# Mutations of a minibinder against a Mythimna separata lipid-recognition protein

The target was the MD-2-related lipid-recognition domain-containing protein of Mythimna separata.

Target sequence: MFRSVLLVCAVLALGKGQITEVSQCSGNFGPRPILTVVEGCRTPPCELPQGQNVTISMVFQAPHIIQNMRTTVMAFLSFLPIPFDIGELSATCNYLVNTYCPVEQGELVVYTLPLPIEEFMPVGTQLPIEIRILDDNNVGVTCSRMSIRIVPPISKKLGA

Starting binder sequence: NPDEKAARRRQLRRQGTALIRELVPLTEQLAEMPPDDPGAVAIIKREGEIGEMLEEIMEQMRQ

Folding the sequences together gives this model.
Amino acid sequence: MFRSVLLVCAVLALGKGQITEVSQCSGNFGPRPILTVVEGCRTPPCELPQGQNVTISMVFQAPHIIQNMRTTVMAFLSFLPIPFDIGELSATCNYLVNTYCPVEQGELVVYTLPLPIEEFMPVGTQLPIEIRILDDNNVGVTCSRMSIRIVPPISKKLGA
Amino acid sequence: NPDEKAARRRQLRRQGTALIRELVPLTEQLAEMPPDDPGAVAIIKREGEIGEMLEEIMEQMRQ
Repeated sequence: MFRSVLLVCAVLALGKGQITEVSQCSGNFGPRPILTVVEGCRTPPCELPQGQNVTISMVFQAPHIIQNMRTTVMAFLSFLPIPFDIGELSATCNYLVNTYCPVEQGELVVYTLPLPIEEFMPVGTQLPIEIRILDDNNVGVTCSRMSIRIVPPISKKLGA
Repeated sequence: NPDEKAARRRQLRRQGTALIRELVPLTEQLAEMPPDDPGAVAIIKREGEIGEMLEEIMEQMRQ
């Protein structure tokens, strides 16, 4: 039971004391979140270790009552948007920390995305991404844009 | 009773929003501190307490 409390604290409060400097998304996908925290990232490009998970947290205000939400992660090669397939992670309502769907207008919502960085993504890849949250009418709820760079996996000391 | 359950959920949601409203400036303060600032200990402790209260709110909303 107490591990759930520590996870909540680690995800939001202990994003290693960093808030990520994100940009407004291109297009009409809603305002930037109040806070965006990409684990270990203050100033993009955010280094995402190949084959490991990166926790991305957002705090946003619900602009209206929202029955359901979905998350899309879009990468941009020049101007070409390419969606990442994040599978079940796209079901935003399953990743809320402080509330559940439907969310009420004006409610402050803490959202956590445990994003796996696939091993097939080449080290050295650098490009902008957008993390878009849309409601079930495809209206933008909130959106963060940041540059990422795929880096080698973070080494663990053996026996630690 | 659906009306009582809905009212209880609204109260719990307001409590959760108030806790997040407190959490945001704490996170912002922590982000501005130099590495190893001793003032961070109190902030991390309070953020931990907020996390515990949020978990309790979520548990109550499941009832």

All structures and changes in binding described here were predicted by a computational model, and none was measured.

## The two binder helices

The M53L variant was predicted to leave the binder about as able to bind the target as the starting design, which remained the baseline. Neither methionine nor leucine at this helix 2 position made steady contact with the target, so the exchange probably had little to act on.

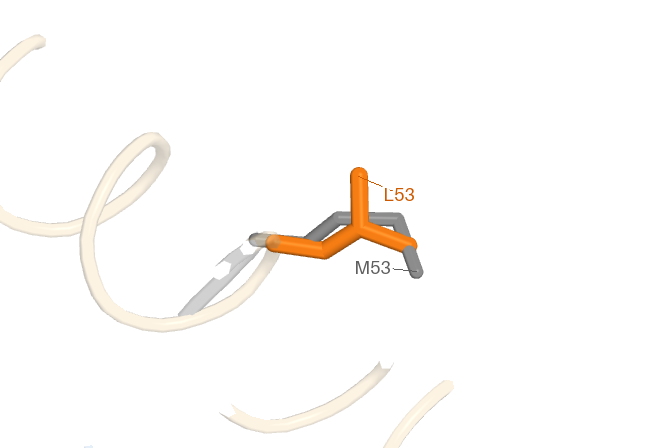
Binder mutation M53L, with the old side chain gray and the new one orange; target residues, blue in these close-ups, are too distant to appear here. In every panel, a dashed line is a polar contact in that particular model; only those that persist from model to model count as bonds in the text.

Against the target, E28T made for a worse binder in the model and was dropped. In helix 1, both glutamate and the shorter threonine lay against target I19, so the contacts did not explain the decline.

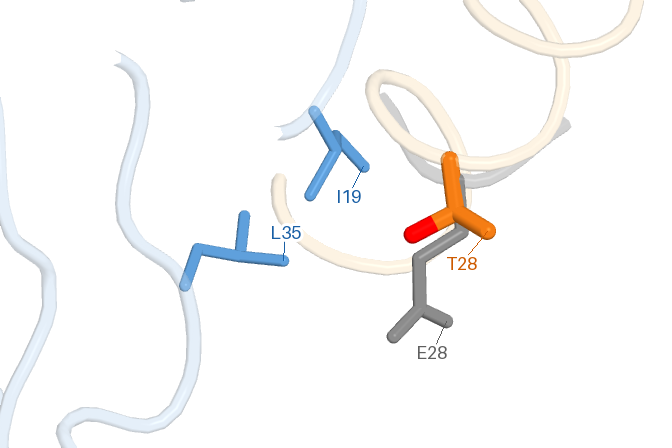
Binder mutation E28T with target I19 and L35.

M58L improved predicted affinity and became the baseline. Methionine at this helix 2 position had rested against target loop residues N98 and T99. Leucine kept those contacts and also reached target Y100, suggesting that its branched, less flexible side chain fitted the loop more fully.

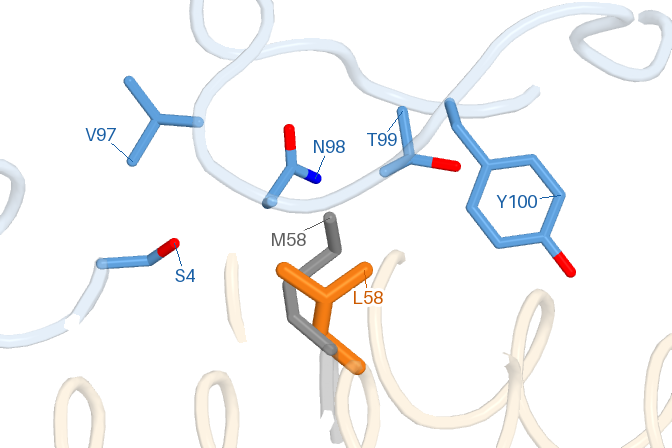
Binder mutation M58L with target S4, V97, N98, T99 and Y100.

## The target's T99–L108 stretch and N-terminal helix

With R13M, the modelled interaction suffered greatly, and the mutation was rejected. In helix 1, arginine had hydrogen-bonded to target T99 and to the backbone of Y100 and P102. It also lay against target E104 and E107, forming a salt bridge with the latter. The methionine variant could not be placed reliably on the target, so its contacts were unknown. Losing both the charge and the hydrogen-bond donors was a likely cause.

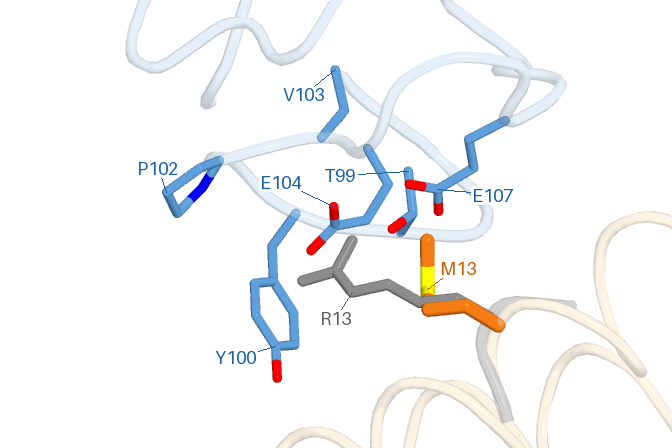
The R13M variant laid onto the baseline's pose, with target T99, Y100, P102, V103, E104 and E107.

As a variant of the baseline, R21K was computed to be a weaker binder and was not kept. The helix 1 arginine had only grazed target Q61, G106 and L108, whereas lysine settled against L108. That firmer contact offered no clear reason for the loss.

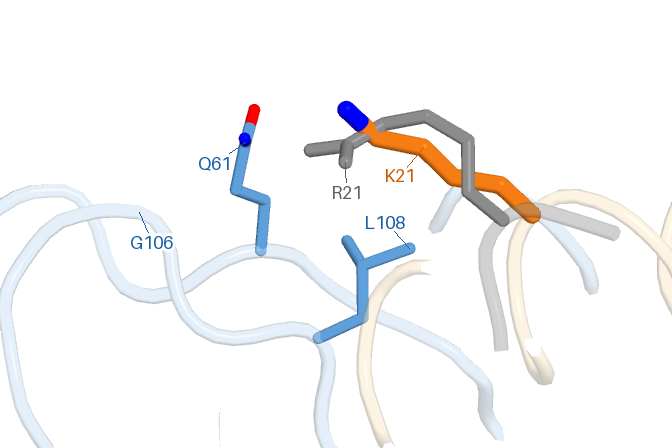
Binder mutation R21K with target Q61, G106 and L108.

For the E47L variant, predicted affinity stayed about level, and the baseline was unchanged. The helix 2 glutamate had brushed target L12, and leucine brushed V11 and G15 instead, perhaps too lightly to profit from its hydrophobicity. Elsewhere, binder R62 came close to target R3, which carries the same charge.

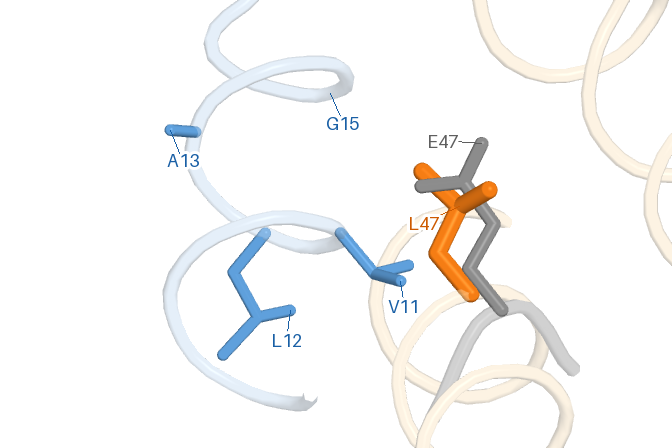
Binder mutation E47L with target V11, L12, A13 and G15.

The R13H variant was predicted to be far less able to bind the target and was discarded. As with methionine, the model found no dependable arrangement of the complex. Histidine is shorter than arginine and mostly neutral, so it probably could not replace the hydrogen bonds to target T99, Y100 and P102 or the salt bridge to E107.

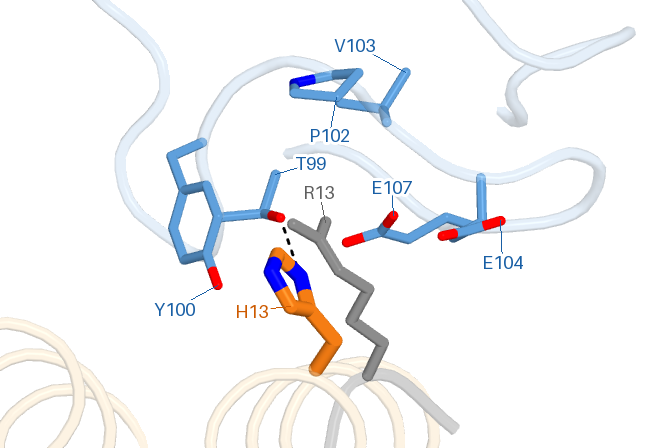
Binder mutation R13H with target T99, Y100, P102, V103, E104 and E107.

## Contacts along target V97–L108

M61F made for a much worse binder in the model and was not carried forward. Near the end of helix 2, methionine had leaned on target Y100, while its backbone hydrogen-bonded to that residue. Phenylalanine contacted target T99 and Y100 but lacked the hydrogen bond. The rigid ring may have fitted the loop less well than the flexible methionine.

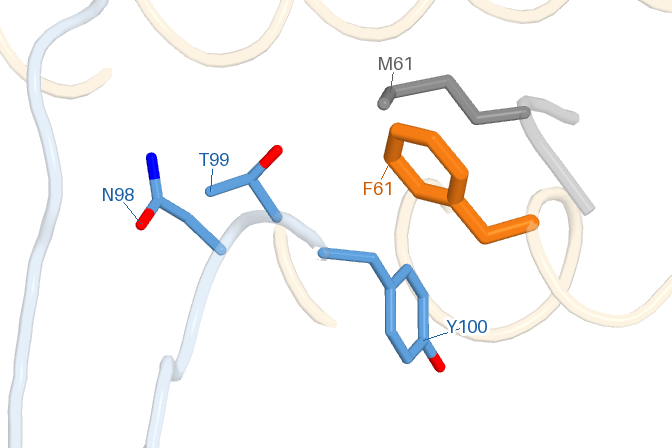
Binder mutation M61F with target N98, T99 and Y100.

T17A sharply weakened predicted affinity and was rejected. The helix 1 threonine had rested against target L108 and hydrogen-bonded to its backbone. Alanine, smaller and without a hydroxyl, made no lasting contact, and the backbone hydrogen bond from binder M61 to target Y100 also disappeared. Threonine therefore seemed to anchor helix 1 to this target strand.

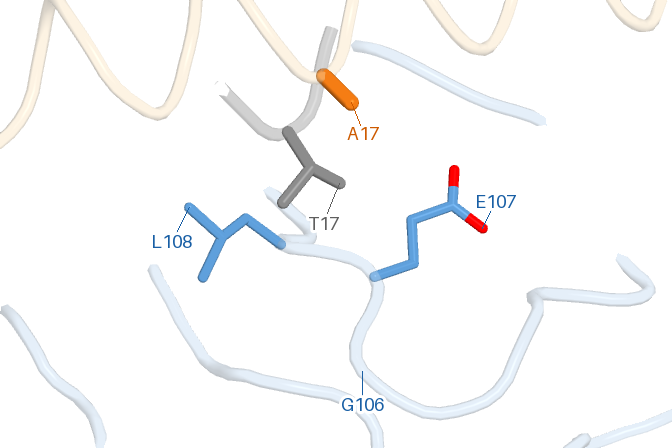
Binder mutation T17A with target G106, E107 and L108.

The modelled interaction benefited from L54N, which joined M58L in the baseline. Leucine at this helix 2 position had no steady target contact in the preceding baseline. Asparagine lay against target N98 and hydrogen-bonded to the backbone of V97, suggesting that a small amide suited the exposed polar groups of this loop.

Elsewhere, binder L30 gained contact with target G17, and binder R62 formed a hydrogen bond to target Y100. The backbone hydrogen bond from binder M61 to Y100 was lost, so it was apparently dispensable in this design.

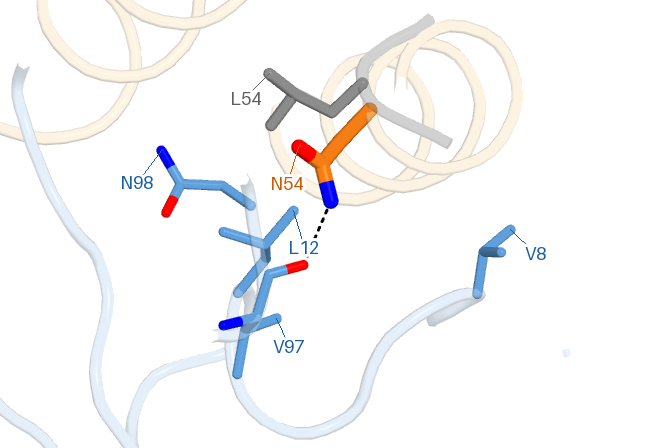
Binder mutation L54N with target V8, L12, V97 and N98.

## Helix 2 and the target's loops

As a variant of the new baseline, I44M was expected to bind about equally well and was not adopted. Neither side chain at this helix 2 position engaged the target consistently, which fitted the neutral result.

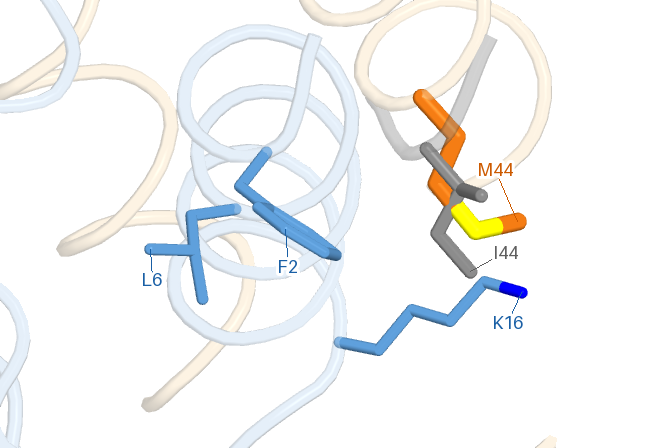
Binder mutation I44M with target F2, L6 and K16.

For the R13F variant, predicted affinity fell steeply, and arginine was retained. Phenylalanine still lay against target E104 and E107, but it lost the salt bridges that arginine made to them in this baseline, along with the hydrogen bonds to T99, Y100 and P102. Filling the space with a nonpolar ring appeared insufficient at this acidic site.

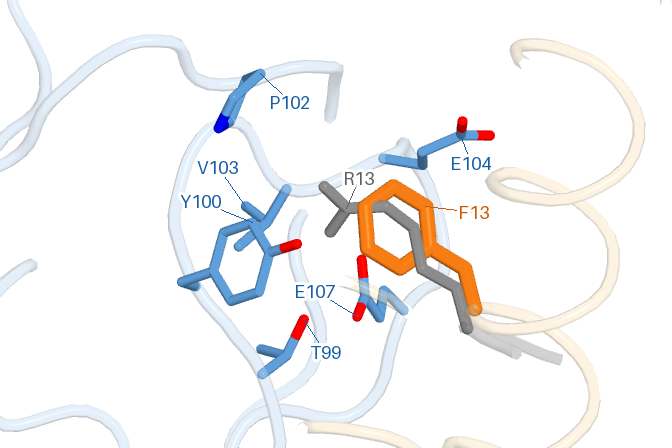
Binder mutation R13F with target T99, Y100, P102, V103, E104 and E107.

The E52Y variant was predicted to be about as able to bind as the baseline and was set aside. The helix 2 glutamate had no persistent target contact, and the larger tyrosine found none either.

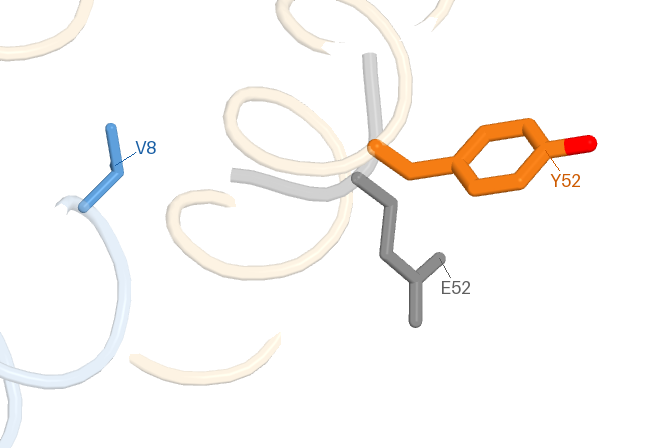
Binder mutation E52Y with target V8.

N54H made for a far worse binder in the model, so asparagine stayed. Histidine remained against target N98 but lost the hydrogen bond to the V97 backbone. Binder L58 also lost contact with target T99 and Y100, and binder R62 lost its hydrogen bond to Y100, although binder M61 regained its backbone bond there. The bulkier ring may have shifted helix 2 along the loop, and polarity alone seemed inadequate at this position.

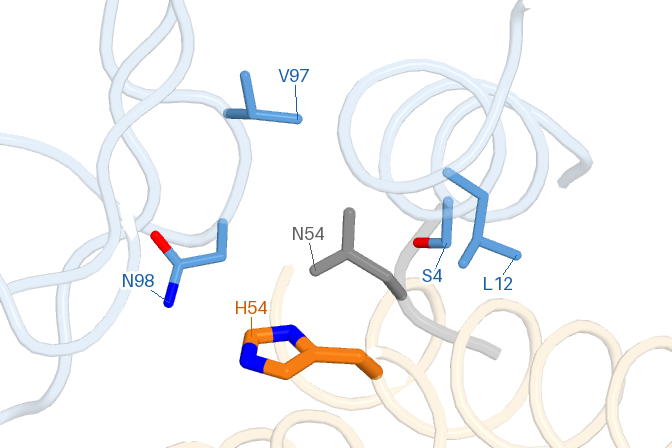
Binder mutation N54H with target S4, L12, V97 and N98.

## Helix 1 contacts

R13K improved predicted affinity and was added to the baseline. Lysine preserved the hydrogen bonds to target T99 and the Y100 and P102 backbone, the contacts with E104 and E107, and the salt bridge to E107, though not the one to E104. Binder N54 meanwhile moved its hydrogen bond from the backbone of target V97 to that of N98. Unlike methionine, histidine and phenylalanine, lysine kept a positive charge on a long chain, which probably explained why it was tolerated. Its advantage over arginine was not evident from the contacts.

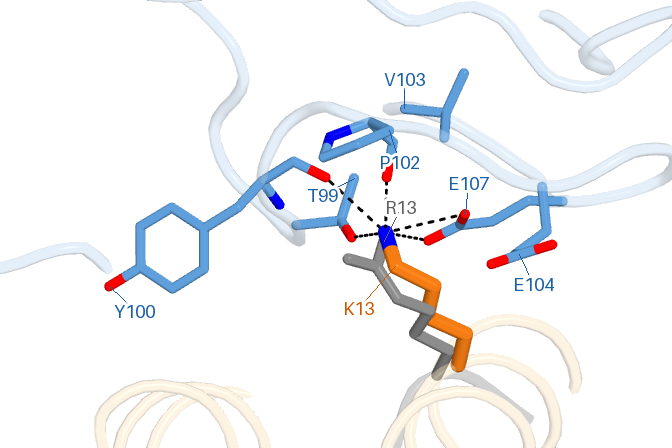
Binder mutation R13K with target T99, Y100, P102, V103, E104 and E107.

The modelled interaction was essentially unaffected by E28I, which was not adopted. Isoleucine kept glutamate's contact with target I19 and added one with L35, to no clear benefit. Because isoleucine is also uncharged and β-branched, neither property alone accounted for the earlier decline with threonine.

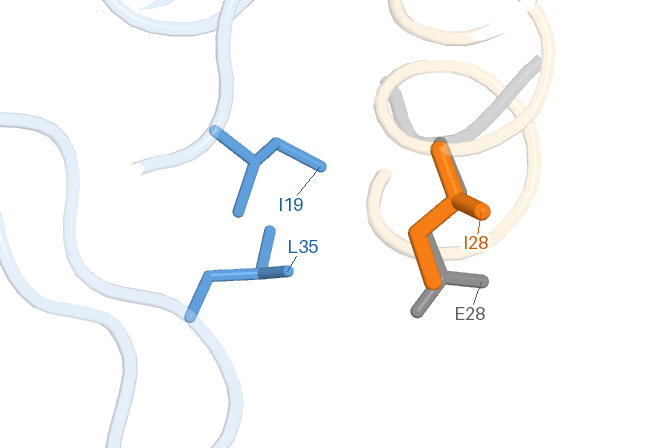
Binder mutation E28I with target I19 and L35.

## What the predictions favored

The best design combined M58L, L54N and R13K. It was predicted to bind far better than the starting design, with a confidently modelled interface.

Final binder sequence: NPDEKAARRRQLKRQGTALIRELVPLTEQLAEMPPDDPGAVAIIKREGEIGEMNEEILEQMRQ

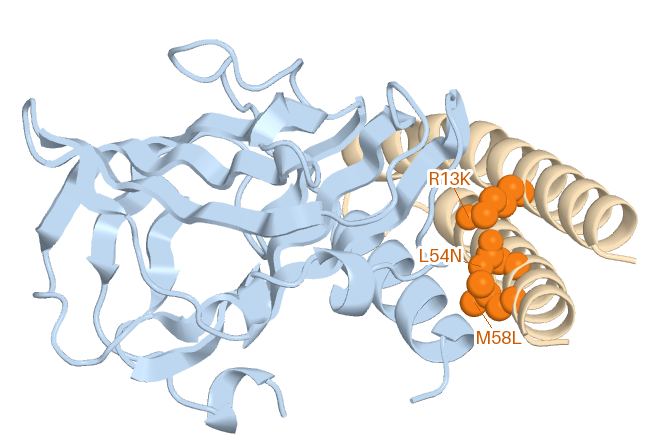
The whole final complex, with the target pale blue, the binder pale orange and side chains that differ from the start shown as orange spheres.

On helix 1, the predictions favored a long, positively charged donor at binder position 13, preferably lysine, to engage target T99, the Y100 and P102 backbone, and E107. They also favored threonine at position 17, bonded to the target L108 backbone. Binder I20, V24, T27 and A31 extended the interface over target residues including V110, I34, L35 and I19, but were not varied.

On helix 2, the target's V97–Y100 loop was best served in the model by a small amide at binder position 54, leucine at 58 and flexible methionine at 61. Mutations at peripheral positions 44, 47, 52 and 53 made little predicted difference.

The predictions argued most strongly against uncharged residues at binder position 13, alanine at 17, and the rings of histidine at 54 and phenylalanine at 61. Lysine at 21 and threonine at 28 were also disfavored, for reasons the contacts left unresolved.